# Shaping a minibinder for a carboxymuconolactone decarboxylase-like protein

The target is a bacterial carboxymuconolactone decarboxylase-like domain-containing protein: MSSGSYFPDAEVTELSPQLQKLFGKASEQLGFVPNVFSAYAHRPERFSAWFNHFRQVTEPTETLSGADREMIAVVASGINRCTYCLVSHGQALRHEMHDEANADRITFNWRHADLSNRQRAICAFVEKLTSAPSTVERSDVDALAEAGLGADDIWDVVELTAMYNFTNRISSALGIVPNAEYHSLDGAPID

The starting design is an 87-residue minibinder: MSILEKLKEKMKKKAKEKLKNAKKEEKYIQVEIDVPLEKLDEAYFEFKSNGYSLFGSMTPADGKEGYILLIFSTKIKNKKFLKFLKQ

A model of the two together, with the target as the first chain:
């Protein structure tokens, strides 16, 4: 199985026209279809619902950029040990940041990365919500506001963290492996 | 031998094993290595300068505290990588 999933990958010709277009767009933009797409489309209507939600919460704002949103993904995924999610979102973070070394530091230890106070507040919150959600209090949410996030961006931090915990668990439980092509996607060959 | 030098020798050994088992059409290999937290930056830049790219990271499977598992990839024909293996 190309995705590594324990279930059969989706057969593209049997997908809805909307999903076939999505797979085609991914192949055009990335050079391959992400294995999570192929695996998750085993449940095509659920994949479609998840992807529509994913698109909305990953839309950047002025105060919560695309790089910030990928940072949330790698921090949550590192705590949950989701290899697929770390590889895919690590690549996306490198692409968004234009600073490969700093993006990689976020991936393996965000506390050692060169981050603004706002970004550190986000990482701390994502870590706490992921590892110890029952301990989250109003003061944790207030810390995000004090770091300069508006209410909508705070909601998105919370929602992205929960969503990546969801997809981390699916990827890990079903054995989904990262596409080999991810290590060459930052706009240049590995060299 | 320093911690970094031990990590370098382990990487070379692992990379040579991966190359031995690689199929002819493969263009890349992946090598995993447990790195002490206090050596993460040093190891990262050392291997990056030797033709590796970070592919992923996670806590070690055996739960070893104080370590992070780094997953590196490299092109098999990368000149810096090939030079690293010969050192």
């Amino acid at each position: 199985m190309s995705s590594g999933s324990y279930f059969p990958d989706a057969e593209v010709t049997e997908l809805s026209p909307q999903l076939q277009k999505l797979f085609g767009k991914a192949s055009e933009q990335l050079g391959f279809v992400p294995n999570v797409f192929s695996a998750y489309a085993h449940r095509p209507e659920r994949f479609s619902a998840w992807f529509n939600h994913f698109r909305q919460v990953t839309e950047p704002t002025e105060t919560l950029s695309g790089a910030d949103r990928e940072m949330i993904a790698v921090v949550a995924s590192g705590i949950n040990r989701c290899t697929y999610c770390l590889v895919s979102h690590g690549q996306a973070l490198r692409h968004e940041m234009h600073d490969e070394a700093n993006a990689d530091r976020i991936t393996f230890n965000w506390r050692h990365a060169d981050l603004s106070n706002r970004q550190r507040a986000i990482c701390a919150f994502v870590e706490k919500l992921t590892s110890a959600p029952s301990t989250v209090e109003r003061s944790d949410v207030d810390a995000l506001a004090e770091a300069g996030l508006g209410a909508d961006d705070i909601w998105d931090v919370v929602e992205l963290t929960a969503m990546y915990n969801f997809t981390n668990r699916i990827s890990s439980a079903l054995g989904i492996v990262p596409n080999a092509e991810y290590h060459s996607l930052d706009g240049a060959p590995i060299d | 031998m320093s911690i970094l030098e031990k990590l370098k020798e382990k990487m070379k050994k692992k990379a040579k094993e991966k190359l031995k088992n690689a199929k002819k059409e493969e263009k890349y290999i992946q090598v995993e290595i447990d790195v002490p937290l206090e050596k993460l930056d040093e190891a990262y830049f050392e291997f990056k300068s030797n033709g590796y790219s970070l592919f992923g990271s996670m806590t070690p499977a055996d739960g070893k505290e104080g370590y992070i598992l780094l997953i590196f990839s490299t092109k098999i024909k990368n000149k810096k990588f090939l030079k690293f293996l010969k050192q």

The target site is mostly helical and draws on three stretches: G78 to R94, E100 to N109, and Y182 to L185. Every structure and effect on binding here is a computed estimate, plausible but never measured. Each mutant is compared with the baseline, the best design up to that point.

## F55Y/M58S

The starting binder has no reliable placement on the target, and so no contacts to read. What happens if, in its strand 2, F55 gains a hydroxyl and M58 shrinks to serine?

The mutant ranks lower and is set aside. Its placement is also uncertain, so contacts cannot explain why.

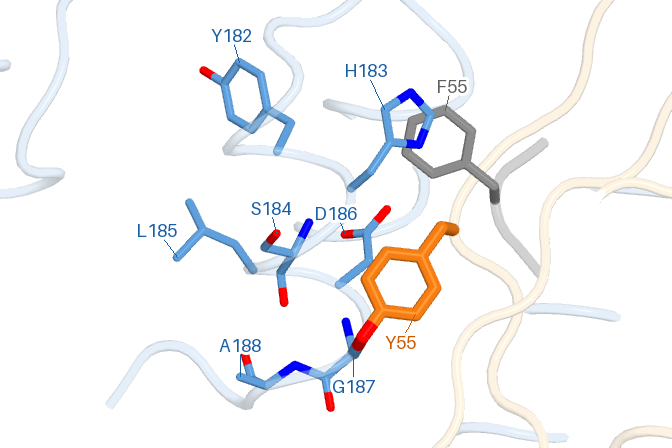
F55Y near target residues Y182 to A188, with the old side chain gray, the new one orange and the target's residues blue. Only one of the repeated predictions is pictured each time, with dashes for its possible hydrogen bonds; the text goes by what most predictions agree on, which may be fewer bonds.

## S53K/S57A

Two serines on the same binder strand also lack assignable partners. What do lysine and alanine do in their place?

They are predicted to boost binding greatly, and this mutant becomes the baseline. K53 hydrogen-bonds to the target's L185 backbone, while A57 rests against T107 and F108. A methyl probably suits that patch better than a hydroxyl, though either change could be responsible.

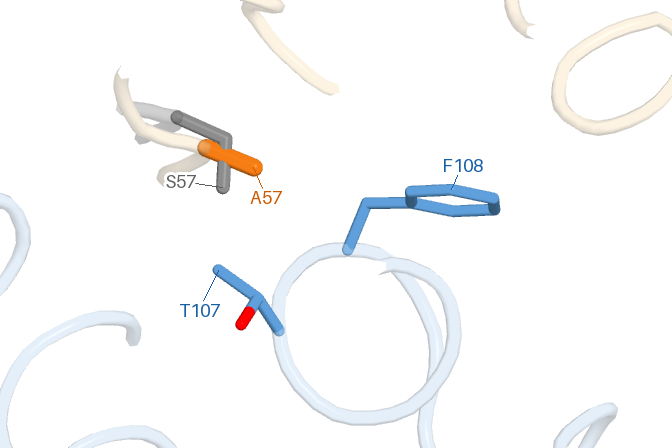
S57A beside target residues T107 and F108.

## Y28T/F55S

The binder's Y28, in strand 1, lies against target H183 and S184, and its F55 meets V87, Y182 and H183. Can small polar residues stand in for these rings?

This pair ranks far lower, with no dependable placement. Lost aromatic packing at either position is a likely cause.

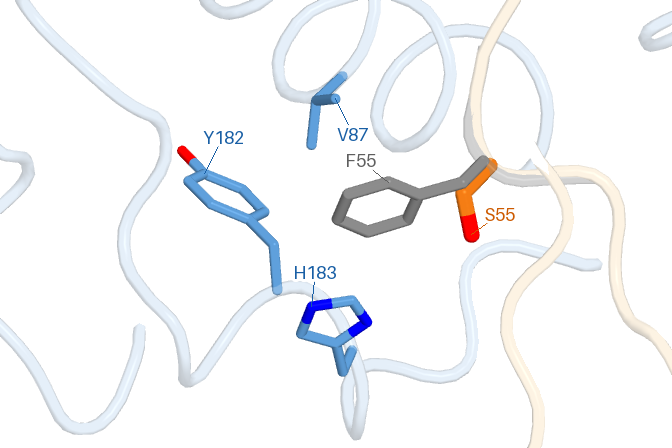
F55S overlaid on the baseline's pose, with target V87, Y182 and H183.

## Y44F

In binder helix 2, Y44 touches target A101, D104 and F108, and hydrogen-bonds to D104. What does removing its hydroxyl do?

Predicted binding diminishes sharply, and the binder's position becomes uncertain. Since the ring remains, the hydrogen bond appears important.

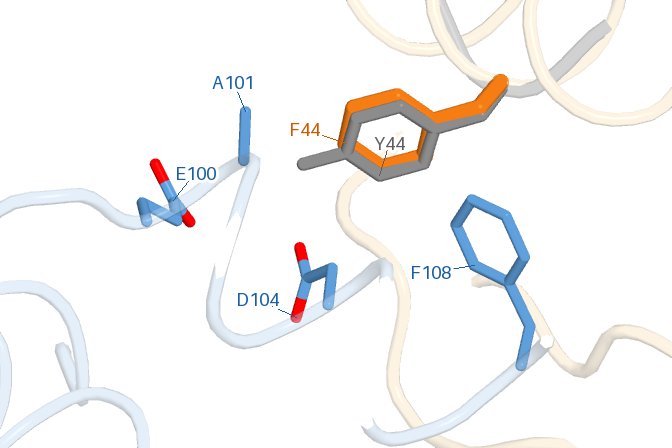
Y44F on the baseline's pose, with target E100, A101, D104 and F108.

## Y28R/K53E

Binder Y28 contacts target H183 and S184, while K53 bonds to the L185 backbone. How do a new positive charge and a charge reversal fare?

Together they rank far lower, without a clear binding arrangement. Glutamate cannot donate a hydrogen bond as lysine does, and arginine may pack less well than a ring, but these effects are not separated.

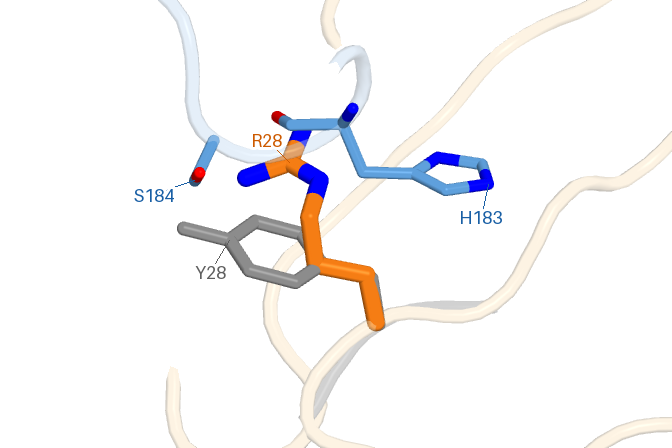
Y28R superimposed on the baseline's pose, beside target H183 and S184.

## A57G

The methyl of binder A57 sits against target T107 and F108. What follows if it goes?

The mutant ranks far lower and cannot be placed reliably. Glycine probably leaves a gap and may loosen the strand.

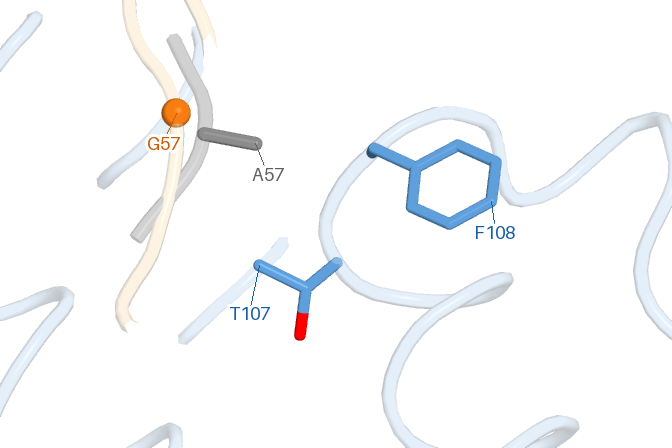
A57G on the baseline's pose, with target T107 and F108.

## D41F/M58T

Binder D41, in helix 2, forms a salt bridge with target R105, and binder M58 lies along G78, R81, T83 and L86. How do phenylalanine and threonine compare?

They are predicted to diminish binding greatly, leaving no trustworthy contacts. The cause could be the missing charge pair, threonine's shorter reach, or both.

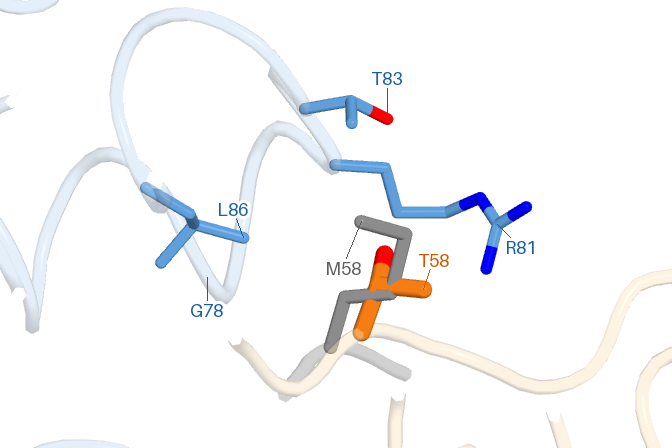
M58T overlaid on the baseline's pose, with target G78, R81, T83 and L86.

## L54H

L54, in binder strand 2, leans against target D104. Does histidine suit that acidic neighbor?

It ranks far lower, and the placement is unresolved. The position seems to favor leucine's nonpolar shape despite the nearby charge.

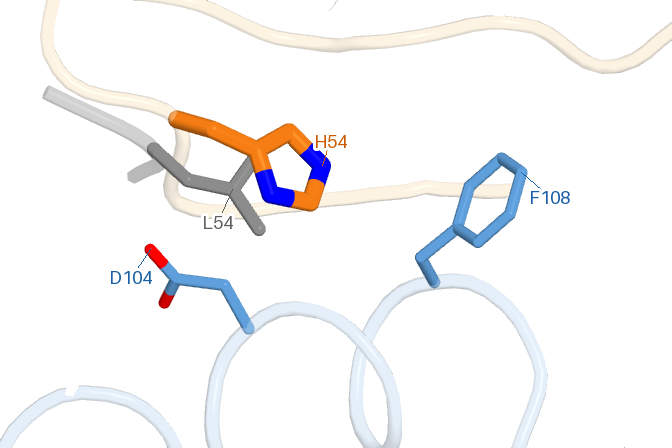
L54H near target D104 and F108.

## M58I

What if binder M58, touching target G78, R81, T83 and L86, stays hydrophobic but becomes branched?

Predicted binding diminishes greatly. I58 keeps only R81 and L86. Elsewhere, binder T59 gains contact with R81, while binder L40 loses N109. Methionine's long, flexible chain probably follows this surface better, consistent with the mutants carrying serine and threonine.

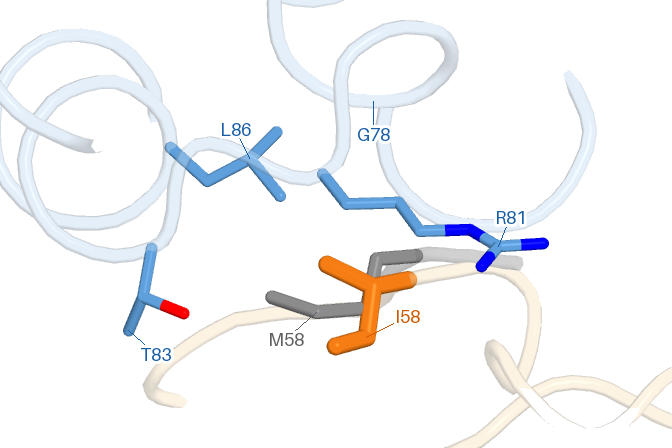
M58I among target G78, R81, T83 and L86.

## L40R

Binder L40, in helix 2, rests on target F108 and N109. What does arginine make of this spot?

This mutant ranks far lower, with no settled position. A positive charge may sit poorly where leucine covers the target's ring.

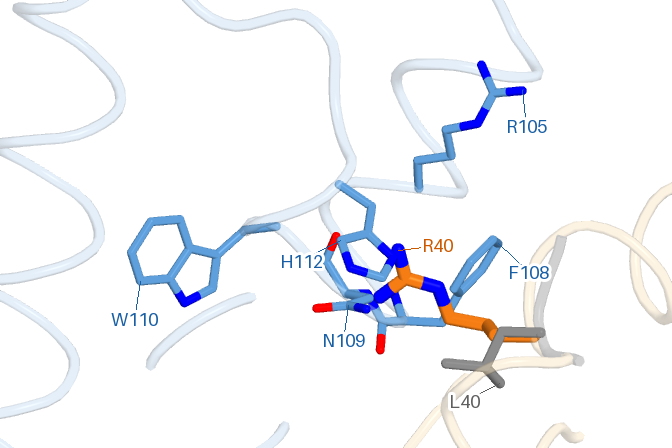
L40R on the baseline's pose, with target R105, F108, N109, W110 and H112.

## L69E

L69, in binder strand 3, only grazes target R81. What does glutamate make of this spot?

It ranks higher and joins the baseline. E69 forms a salt bridge with R81, the likely source of the gain. Binder T59 also acquires a hydrogen bond to the target's I79 backbone, while binder M58 loses T83.

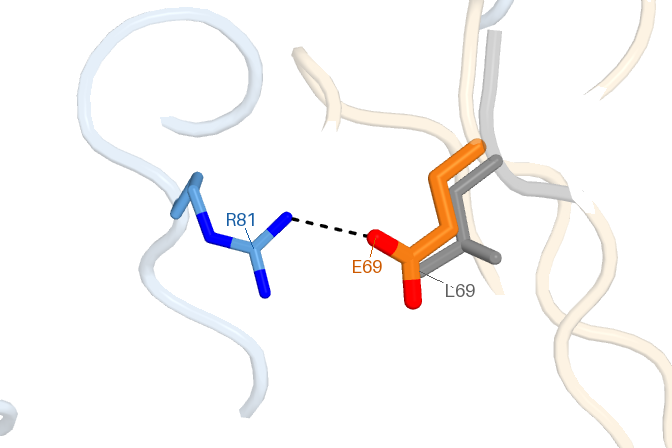
L69E beside target R81.

## D41Y/Y44H

Binder D41 pairs with target R105, and binder Y44 touches A101 and F108 while bonding to D104. Can tyrosine and histidine take over?

The pair ranks far lower and has no reliable placement. Tyrosine cannot form the salt bridge, and histidine may fall short of D104, though their shares are unknown.

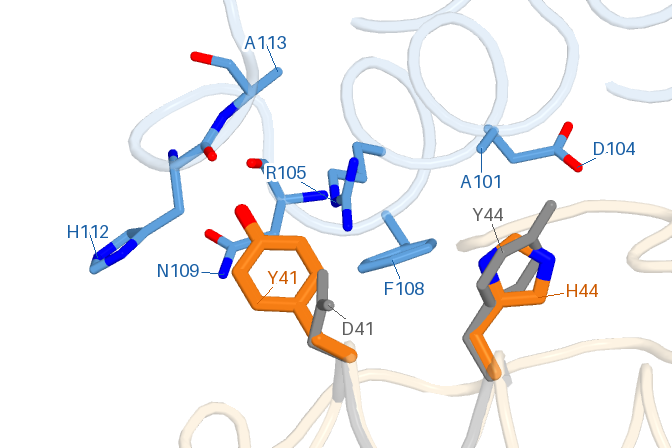
D41Y/Y44H on the baseline's pose, with target residues including A101, D104, R105 and F108.

## L70F

L70, in binder strand 3, contacts target F108. How does a larger, aromatic side chain fare?

The change is predicted to boost binding and is carried forward. F70 keeps that contact, and binder L54 now reaches F108 too, suggesting snugger packing around the target's ring.

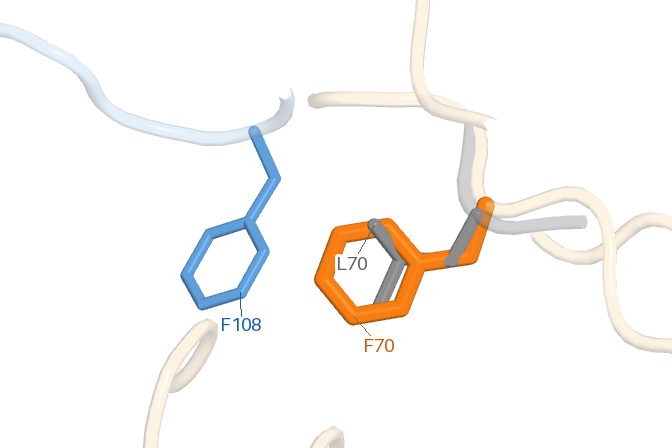
L70F beside target F108.

## D41Y/K75R

Binder D41 bridges to target R105, whereas K75, in strand 3, has no consistent partner. What comes of tyrosine at the first and arginine at the second?

Predicted binding diminishes steeply, and the placement becomes doubtful. The lost salt bridge is the likelier cause, since every mutant lacking D41 ranks far lower, although none changes it alone.

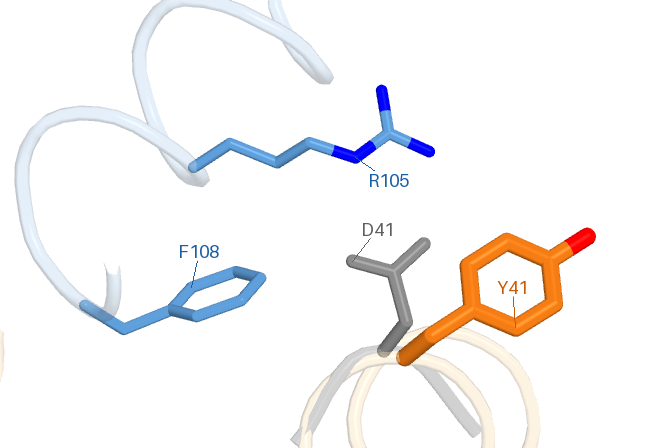
D41Y overlaid on the baseline's pose, with target R105 and F108.

## A57L/A61V

Binder A57 meets target T107 and F108, and A61, in a binder loop, just brushes R81. What does extra hydrophobic bulk do?

The mutant ranks far lower, with no clear placement. Leucine may overfill a space that glycine underfills, though valine could contribute too.

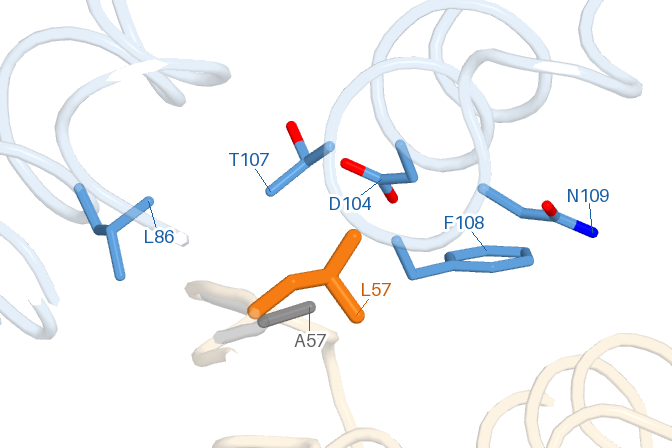
A57L on the baseline's pose, with target L86, D104, T107, F108 and N109.

## What this target wants

The best design carries S53K/S57A/L69E/L70F, ranks far higher than the start and has a confidently predicted interface: MSILEKLKEKMKKKAKEKLKNAKKEEKYIQVEIDVPLEKLDEAYFEFKSNGYKLFGAMTPADGKEGYIEFIFSTKIKNKKFLKFLKQ

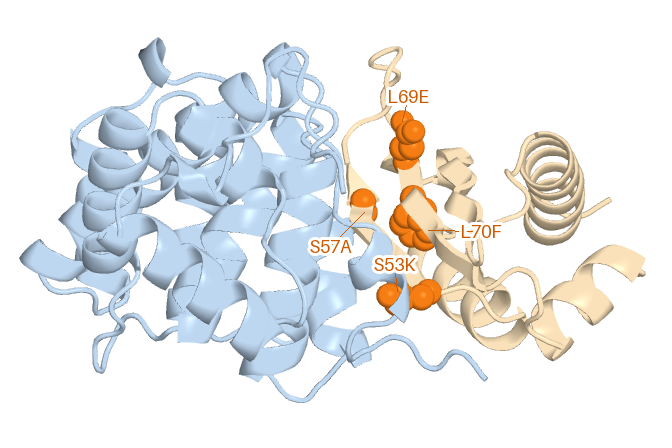
The whole complex, with the target pale blue, the binder pale orange and side chains that differ from the start as orange spheres.

The predictions favor surrounding target F108 with binder L40, Y44, L54, A57 and F70. Shape matters within this cluster: alanine suits 57, leucine suits 40 and 54, and phenylalanine ranks above leucine at 70. Position 44 favors tyrosine, whose hydroxyl can reach target D104.

Beyond that cluster, they favor flexible methionine at 58, against target G78, R81 and L86. Rings at 28 and 55, near target H183, also appear useful, though that evidence comes from paired changes.

The modelled polar contacts match binder D41 with target R105, E69 with R81, and the untested K48 with E100. Binder K53 now hydrogen-bonds to the backbone of target Y182 and H183, and binder T59 to that of G78 and I79.

The predictions disfavor giving up the acid at 41 or the hydroxyl at 44, shortening or branching the side chain at 58, resizing 57, and placing polar residues at 40 or 54.